User: Which surface of the Exodeoxyribonuclease 7 small subunit from Alphaproteobacteria does this antibody Fv cover?

Target: MADDIAALSFEDALAELETIVRGLEGGKQKLEEAITCYERGATLRRHCEAKLAEAEARVQAIVERADGSLALKAMD

Starting binder: VH: EVQLQESGPGLVKPSQSLSLTCTVTGYSITSGSDWNWLRQLPGNKLEWMGYIKDYGYTLYNPSLKRRISITRDTSKNQFFLQLNSVTTEDTATYYCARMGTDDLFGMDYWGQGTSVTVSS VL: DIQMTQTTSSLSASLGDRVTISCRASQDVFSFLNWYQQKPDGTVKLLIYYADDLESGVPSRFSGSGSGTDYSLTISNLDQDDIATYFCQQGLRTPYTFGGGTKLEIK

Here is the predicted structure of the unmutated complex.
Amino acid sequence: MADDIAALSFEDALAELETIVRGLEGGKQKLEEAITCYERGATLRRHCEAKLAEAEARVQAIVERADGSLALKAMD
Amino acid sequence: EVQLQESGPGLVKPSQSLSLTCTVTGYSITSGSDWNWLRQLPGNKLEWMGYIKDYGYTLYNPSLKRRISITRDTSKNQFFLQLNSVTTEDTATYYCARMGTDDLFGMDYWGQGTSVTVSS
Amino acid sequence: DIQMTQTTSSLSASLGDRVTISCRASQDVFSFLNWYQQKPDGTVKLLIYYADDLESGVPSRFSGSGSGTDYSLTISNLDQDDIATYFCQQGLRTPYTFGGGTKLEIK
């Protein structure tokens, strides 16, 4: 089940995360379901953060190429 | 009371664009909620097409292959569907609907639906 | 995409009967499951949201149940006004998806 989240785009993951958070805030879920949704929400949040970090890294690489530097990507 | 009503042409020629308007009364489209377009294809096949959020963000069904655009005019309290390069497979009844965001996760208000035929 | 399956495409019952319509999701939808009624004239109304919550103005003879991948809509004391097609819909993950519908007829 974690693998189904890994394939989501940032936008789809964010939409699902919003749904899960609203469900948790509504307070209607049974305890086991709320725990499972909470764990799923944490996984979705980490996925969104990873996708954002990837996008930031790509923008950084583009900016570095645009300033005339040779394409030597920093791994640090 | 929140009401939604679809309007637009009922007949569109293949390869042209389908354009529909949803007029909302009783609630501001900027005050919350997701504002959705859906269609019902032959065989009772309901398909979610996409939404525009109260703050303007859009999300679309990938099945529409980037042919879709959802926009709005907040001064008229309207949101719009444009579907480009239509074929006869786009013949359907089109609905607009609101999806609530607080205690409600279903589409609680729907338009009456408008029939669109794509034909030469 | 999450697939929603309603295996019964049509159902006949008598006035006053109790019927149950089933819906199965291809994966857990965490009770983000809604039920809609589409009347013969094409109008659509939300009946049940979040698996078992009754929408305001909907008669209490409608009820929802289920969790995980298996959900049901129960209509008690069937009335002539219940002639309609019923759809389940998952609201967890975009694209939101619907079951194929179950048409209810009163014999």
């Amino acid at each position: 089940m974690a693998d189904d989240i890994a394939a989501l785009s940032f936008e789809d993951a964010l939409a699902e995360l919003e749904t899960i958070v609203r469900g948790l805030e509504g307070g209607k879920q049974k305890l086991e379901e709320a725990i499972t949704c909470y764990e799923r929400g944490a996984t979705l949040r980490r996925h969104c953060e990873a996708k954002l970090a990837e996008a930031e890294a790509r923008v950084q690489a583009i900016v570095e190429r645009a300033d005339g530097s040779l394409a030597l990507k920093a791994m640090d | 009371e929140v009401q939604l009503q679809e309007s637009g042409p009922g007949l569109v020629k293949p390869s042209q664009s389908l354009s529909l308007t949803c007029t909302v009364t009783g609630y501001s489209i900027t005050s919350g909620s997701d504002w959705n377009w859906l269609r019902q294809l032959p065989g009772n096949k309901l398909e979610w097409m996409g939404y525009i959020k109260d703050y303007g963000y859009t999300l679309y069904n990938p099945s529409l292959k980037r042919r879709i655009s959802i926009t709005r005019d907040t001064s008229k309290n309207q949101f719009f569907l444009q579907l480009n390069s239509v074929t006869t497979e786009d013949t359907a009844t089109y609905y607009c609907a609101r999806m609530g965001t607080d205690d409600l996760f279903g589409m609680d208000y729907w338009g009456q639906g408008t029939s669109v035929t794509v034909s030469s | 995409d999450i697939q929603m399956t309603q295996t019964t495409s049509s159902l006949s019952a008598s006035l006053g009967d109790r019927v149950t319509i089933s819906c199965r999701a291809s994966q857990d939808v965490f009770s983000f499951l809604n039920w809609y009624q589409q009347k013969p004239d094409g109008t659509v109304k939300l009946l049940i949201y979040y698996a078992d919550d009754l929408e305001s103005g909907v008669p209490s003879r409608f009820s929802g149940s289920g969790s995980g991948t298996d959900y049901s809509l129960t209509i008690s004391n069937l009335d002539q006004d219940d002639i309609a097609t019923y759809f389940c819909q998952q609201g967890l993950r975009t694209p939101y998806t619907f079951g194929g519908g179950t048409k209810l007829e009163i014999k």

Advisor: It covers a mostly helical surface. An acidic stretch including D4, D12 and E16 leads past T19, I20, R22 and G23 to a loop bearing K28 and Q29, then to E33, T36, C37 and R40. All structures and effects here are computed rather than measured. Numbering is sequential along each chain; binder residues carry VH or VL, and unprefixed residues are the target's. Each trial is compared with the parent sequence, the best design so far.

User: VH Y51 in CDR-H2 only grazes A15. How would you categorise VH Y51L?

Advisor: Strongly affinity-reducing, by prediction, so it is dropped. The leucine makes no steady target contact, and VH T101 stops packing against R22. These small changes hardly explain the loss; the tyrosine may support the binder's own loops.

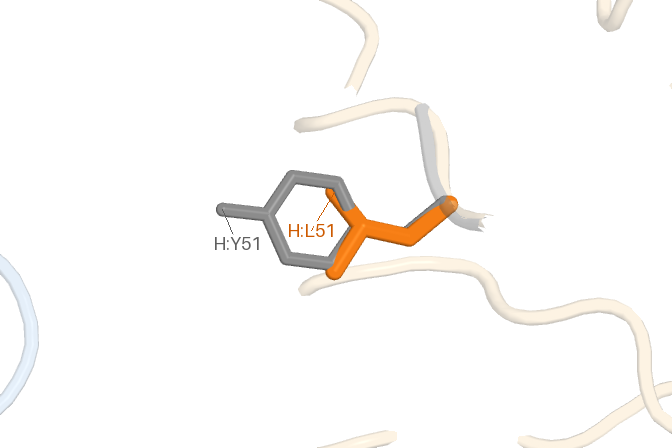
VH Y51L, with the old binder laid onto the new pose and no target residue close enough to draw; close-ups show old side chains gray, new ones orange and target residues blue. Dashes in these pictures mark polar contacts in a single prediction; the description keeps to bonds found in a majority of the models.

User: Framework residue VL Y49 brushes K28. Is VL Y49F a gain or a loss?

Advisor: A predicted wash, so the parent sequence stays. Phenylalanine brushes K28 too, suggesting the hydroxyl adds little here. VH T101 again loses its packing with R22, which therefore seems dispensable.

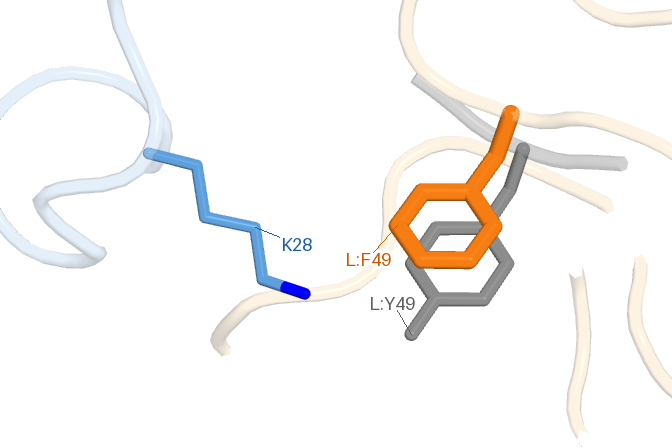
VL Y49F beside target K28.

User: VH F105 rests on R22 and G23, VL Y50 lies against K28 and Q29 and hydrogen-bonds to the latter, and VL L92 contacts E16 and I20. Describe the effect of VH F105Y, VL Y50D and VL L92F together.

Advisor: Predicted affinity falls sharply, and none is kept. The complex cannot be placed reliably, so there are no new contacts to interpret. Losing an aromatic ring at the target's loop or adding bulk elsewhere could be responsible, but this trial cannot separate them.

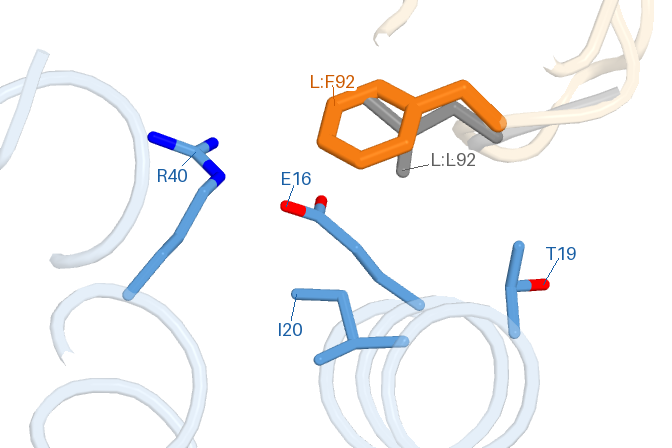
VL L92F with target E16, T19, I20 and R40.

User: VL T94 in CDR-L3 hydrogen-bonds to D12. After VL T94P, does binding go down, up or neither?

Advisor: It is predicted to go up, and VL P94 enters the parent sequence. Proline gives up the hydrogen bond and sits against A15. Nearby, the VL L92 backbone gains a hydrogen bond to T19, and VL R93 packs against E16. Three other contacts disappear: VH T101 with R22, VL F30 with C37, and VL S31 with E33. Proline's nonpolar ring suits alanine, and its restricted backbone may hold the loop in a favorable shape.

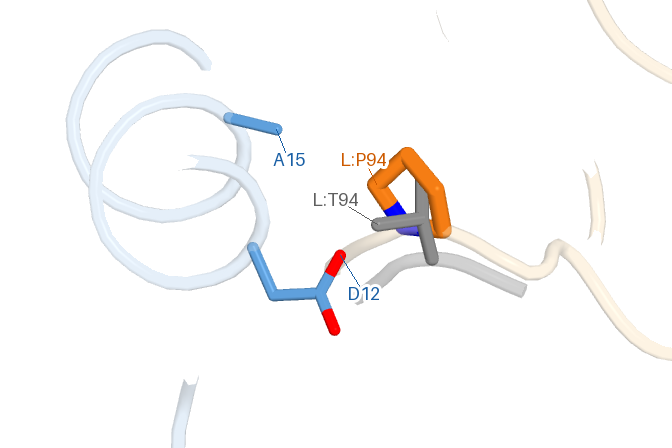
VL T94P with target D12 and A15.

User: VH L59 skims E11 and A15, VH L104 leans on R22, and VL F30 lies against T36 and R40. Would VH L59R, VH L104Y and VL F30Y together change the grip?

Advisor: Yes, they strengthen predicted binding, and all three carry forward. VH R59 forms a salt bridge with D12, packs against E11 and hydrogen-bonds to its backbone. VH Y104 covers both R22 and G23, while VL Y30 keeps its packing and adds a hydrogen bond to R40. A positive charge suits the acidic patch, and the tyrosines offer broad rings with polar tips, but no single replacement can be credited.

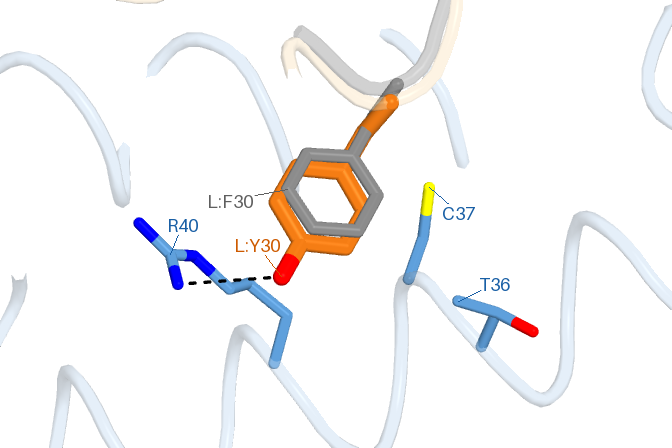
VL F30Y with target T36, C37 and R40.

User: VH T101 in CDR-H3 now has no lasting target contact. Which category fits VH T101E?

Advisor: Affinity-neutral in the prediction, so threonine stays. Glutamate makes no steady contact either, and its charge presumably finds no partner.

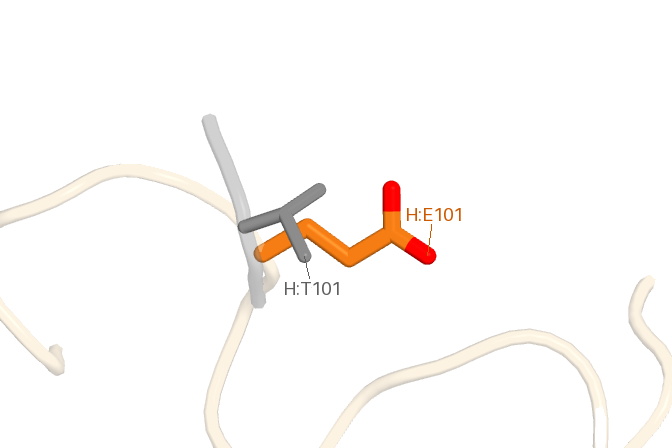
VH T101E, with no target residue close enough to draw.

User: VL R93 in CDR-L3 packs against L8 and E16 and forms a salt bridge with E16, though it lies near the like-charged R40. Is VL R93N a gain or a loss?

Advisor: Seemingly a large loss in predicted binding, so arginine stays. Asparagine still touches and hydrogen-bonds to E16, but loses the salt bridge and the contact with L8. Those apparently outweigh any relief from repulsion by R40.

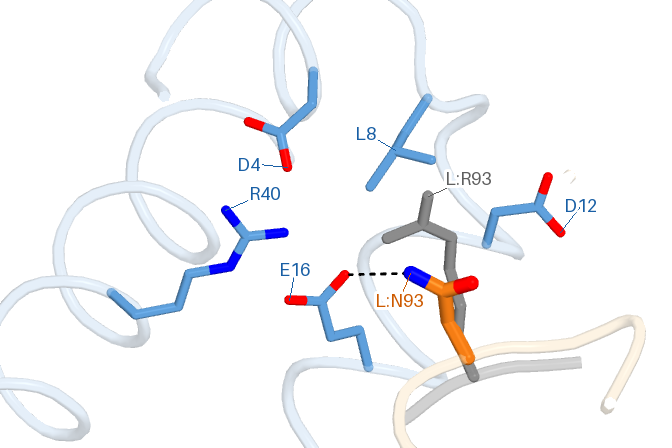
VL R93N with target D4, L8, D12, E16 and R40.

User: At that same position between L8 and E16, describe the effect of VL R93K.

Advisor: Predicted affinity falls steeply, and lysine is not kept. It preserves the E16 salt bridge and remains near R40, but misses L8. VH R59 also stops packing against E11, and VL Q27 loses its hydrogen bond to D4. Charge alone seems insufficient; arginine's reach and flat guanidinium group probably matter.

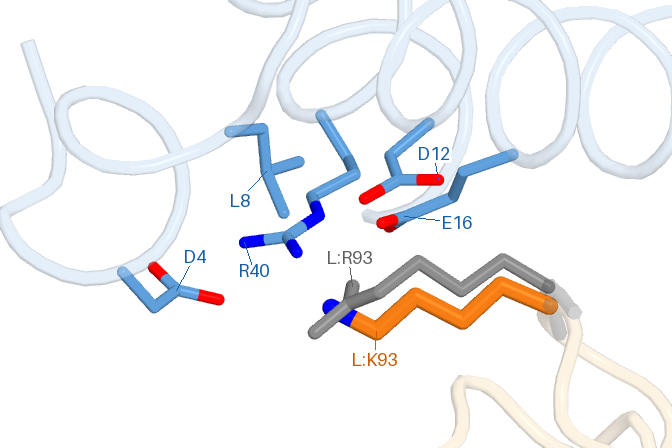
VL R93K with target D4, L8, D12, E16 and R40.

User: VL L92 touches E16, and its backbone hydrogen-bonds to T19. With VL L92F alone, which way does binding go?

Advisor: It goes far down in the prediction, so leucine stays. Phenylalanine keeps both interactions and reaches I20 and R40, while VL R93 gains contact with D12. However, VL F32 loses I20 and VL Q27 loses its bond to D4. The larger ring may displace its neighbors from better positions. It could also have contributed to the earlier loss when combined with VH F105Y and VL Y50D.

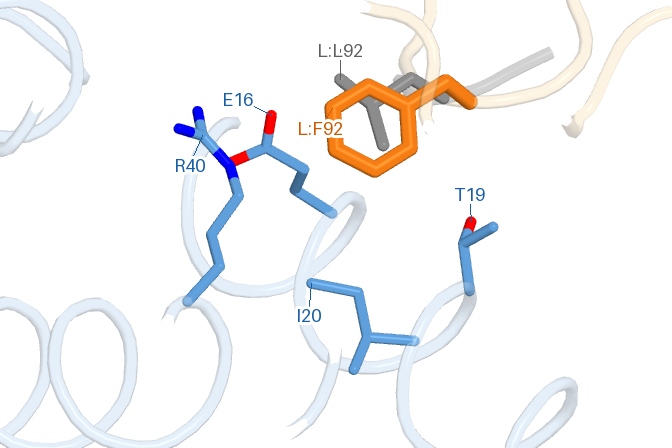
VL L92F with target E16, T19, I20 and R40.

User: VH D103 in CDR-H3 has no consistent target partner. Would VH D103K alter the grip?

Advisor: No, predicted binding stays roughly where it was, and aspartate remains. Lysine also finds no steady partner, which probably explains why reversing the charge matters so little.

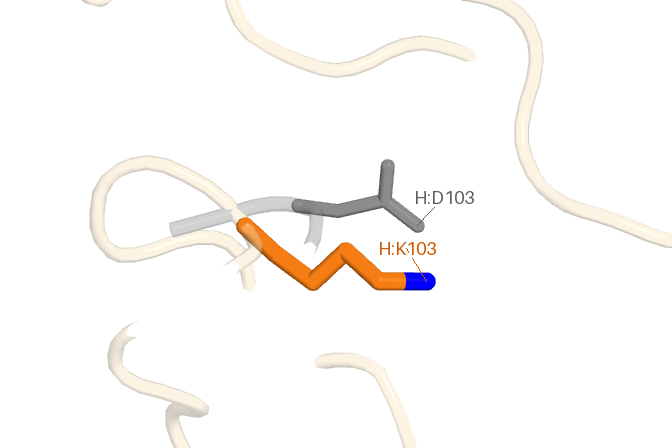
VH D103K, with no target residue close enough to draw.

User: VH Y104 covers R22 and G23, VL F32 covers T19, I20 and G23, and VL R93 contacts L8 and E16. Categorise the combination of VH Y104D, VL F32M and VL R93Y.

Advisor: Strongly affinity-reducing, as modelled, and all three are dropped. No trustworthy arrangement of the complex emerges. Removing the arginine is a plausible cause given the earlier trials, but two aromatic contacts change at the same time.

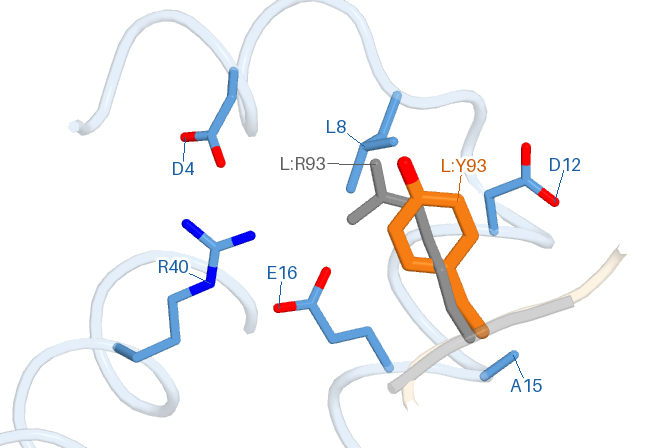
VL R93Y with target D4, L8, D12, A15, E16 and R40.

User: VH D102 has no steady contact, VH Y104 lies over R22 and G23, and VL S31 just reaches E33. Are VH D102S, VH Y104F and VL S31L together a gain or a loss?

Advisor: Seemingly neither; predicted binding is about level, so the parent sequence stands. VH S102 grazes R22, VH F104 keeps R22 but loses G23, and VL L31 packs against E33. These positions may be tolerant, or small gains and losses may cancel.

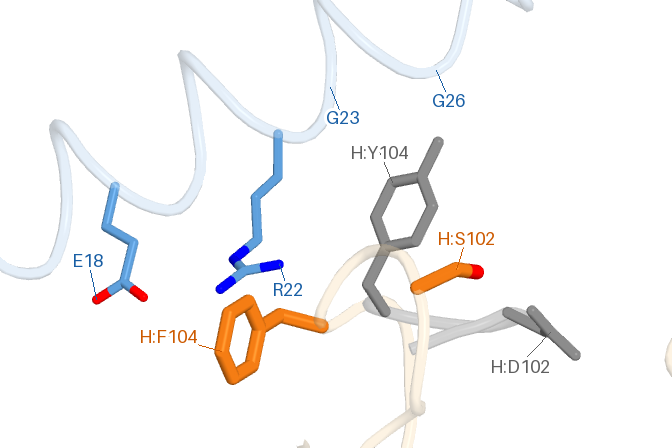
VH Y104F and VH D102S with target E18, R22, G23 and G26.

User: Returning to VL R93, with its L8 packing and E16 salt bridge, describe the effect of VL R93F.

Advisor: Predicted affinity drops greatly, and arginine stays. The ring touches L8, D12, A15 and E16 but cannot form a salt bridge, and VL Q27 loses its bond to D4. Lysine keeps the bridge without L8, phenylalanine keeps L8 without the bridge, and asparagine keeps neither. The position therefore appears to need both.

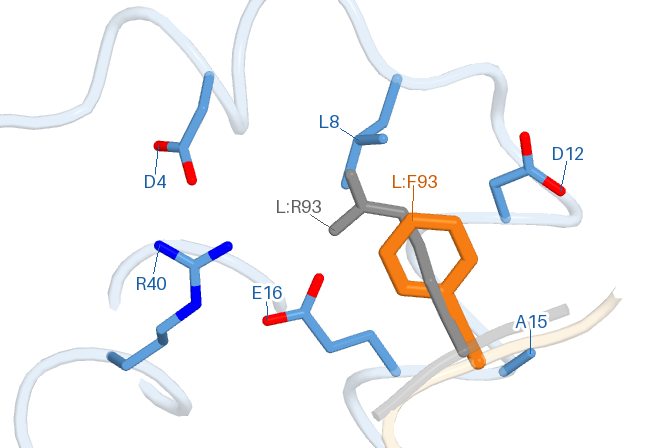
VL R93F with target D4, L8, D12, A15, E16 and R40.

User: VL Y30 contacts T36 and hydrogen-bonds to R40, VL F32 rests on T19, I20 and G23, and VL R93 spans L8 and E16. After VL Y30F, VL F32L and VL R93L, does binding go down, up or neither?

Advisor: It is predicted to go far down, and none carries forward. The docking arrangement is too uncertain to assign contacts. The result fits a need for the arginine, but does not isolate the cost of losing the tyrosine hydroxyl or the phenylalanine ring.

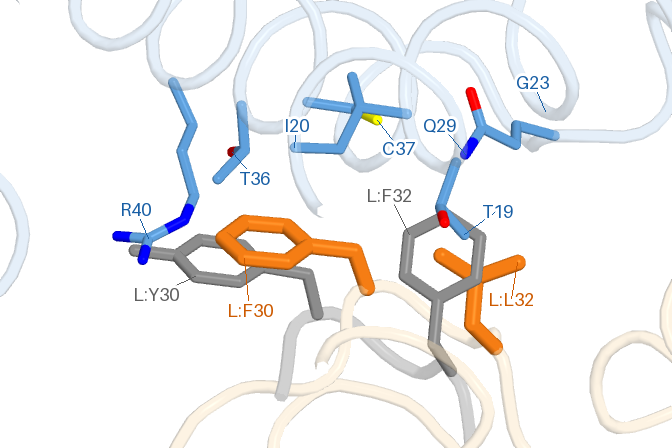
VL Y30F and VL F32L with target T19, I20, G23, Q29, T36, C37 and R40.

User: VH F105 in CDR-H3 lies against R22 and G23. Would VH F105P change the grip?

Advisor: Yes, it strengthens predicted binding and joins the parent sequence. Proline sits against T19 instead. VH D103 now reaches G26 and VL D53 packs against K28, while VL F32 loses G23. A compact, rigid residue may let CDR-H3 settle closer to the target's loop.

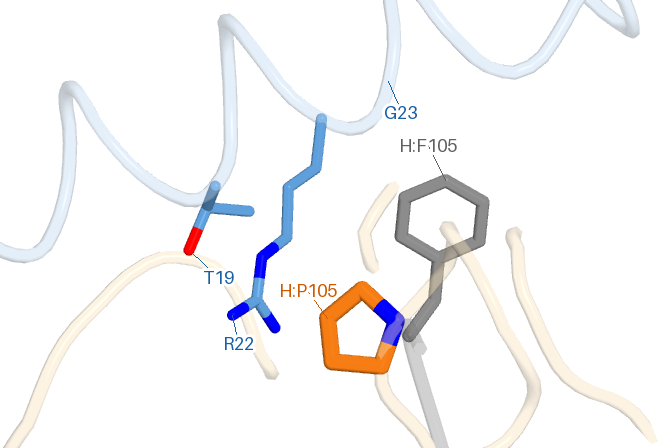
VH F105P with target T19, R22 and G23.

User: Which design is best overall?

Advisor: The one carrying VH L59R, VH L104Y, VH F105P, VL F30Y and VL T94P. Its predicted binding is far better than the starting design's, and its interface is modelled with confidence.

Final binder: VH: EVQLQESGPGLVKPSQSLSLTCTVTGYSITSGSDWNWLRQLPGNKLEWMGYIKDYGYTRYNPSLKRRISITRDTSKNQFFLQLNSVTTEDTATYYCARMGTDDYPGMDYWGQGTSVTVSS VL: DIQMTQTTSSLSASLGDRVTISCRASQDVYSFLNWYQQKPDGTVKLLIYYADDLESGVPSRFSGSGSGTDYSLTISNLDQDDIATYFCQQGLRPPYTFGGGTKLEIK

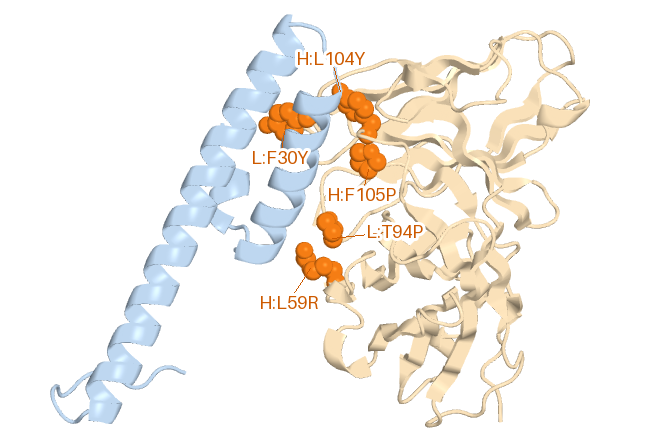
The whole final complex, with the target pale blue, the binder pale orange and side chains that differ from the start as orange spheres.

User: What does this target want from a binder?

Advisor: The predictions favor arginine at the acidic stretch, most clearly VL R93, which combines an E16 salt bridge with L8 packing. VH R59 pairs with D12, though its benefit is not isolated. They also favor compact, rigid side chains against the helix: VL P94 at A15 and VH P105 at T19, with VL L92 fitting against E16 and I20.

Aromatic residues cover much of the rest, although their individual contributions are less certain. VL F32 lies on T19 and I20, VL Y30 hydrogen-bonds to R40, and VL Y50 to Q29. VH Y104 bonds to the backbone of G23 and K28, while VL D53 supplies a negative partner for K28.

The predictions argue against replacing VL R93, even with lysine, enlarging VL L92 to phenylalanine, or trading VH Y51 for leucine despite its slight contact. The charge changes tried at VH T101 and VH D103 offer no predicted gain.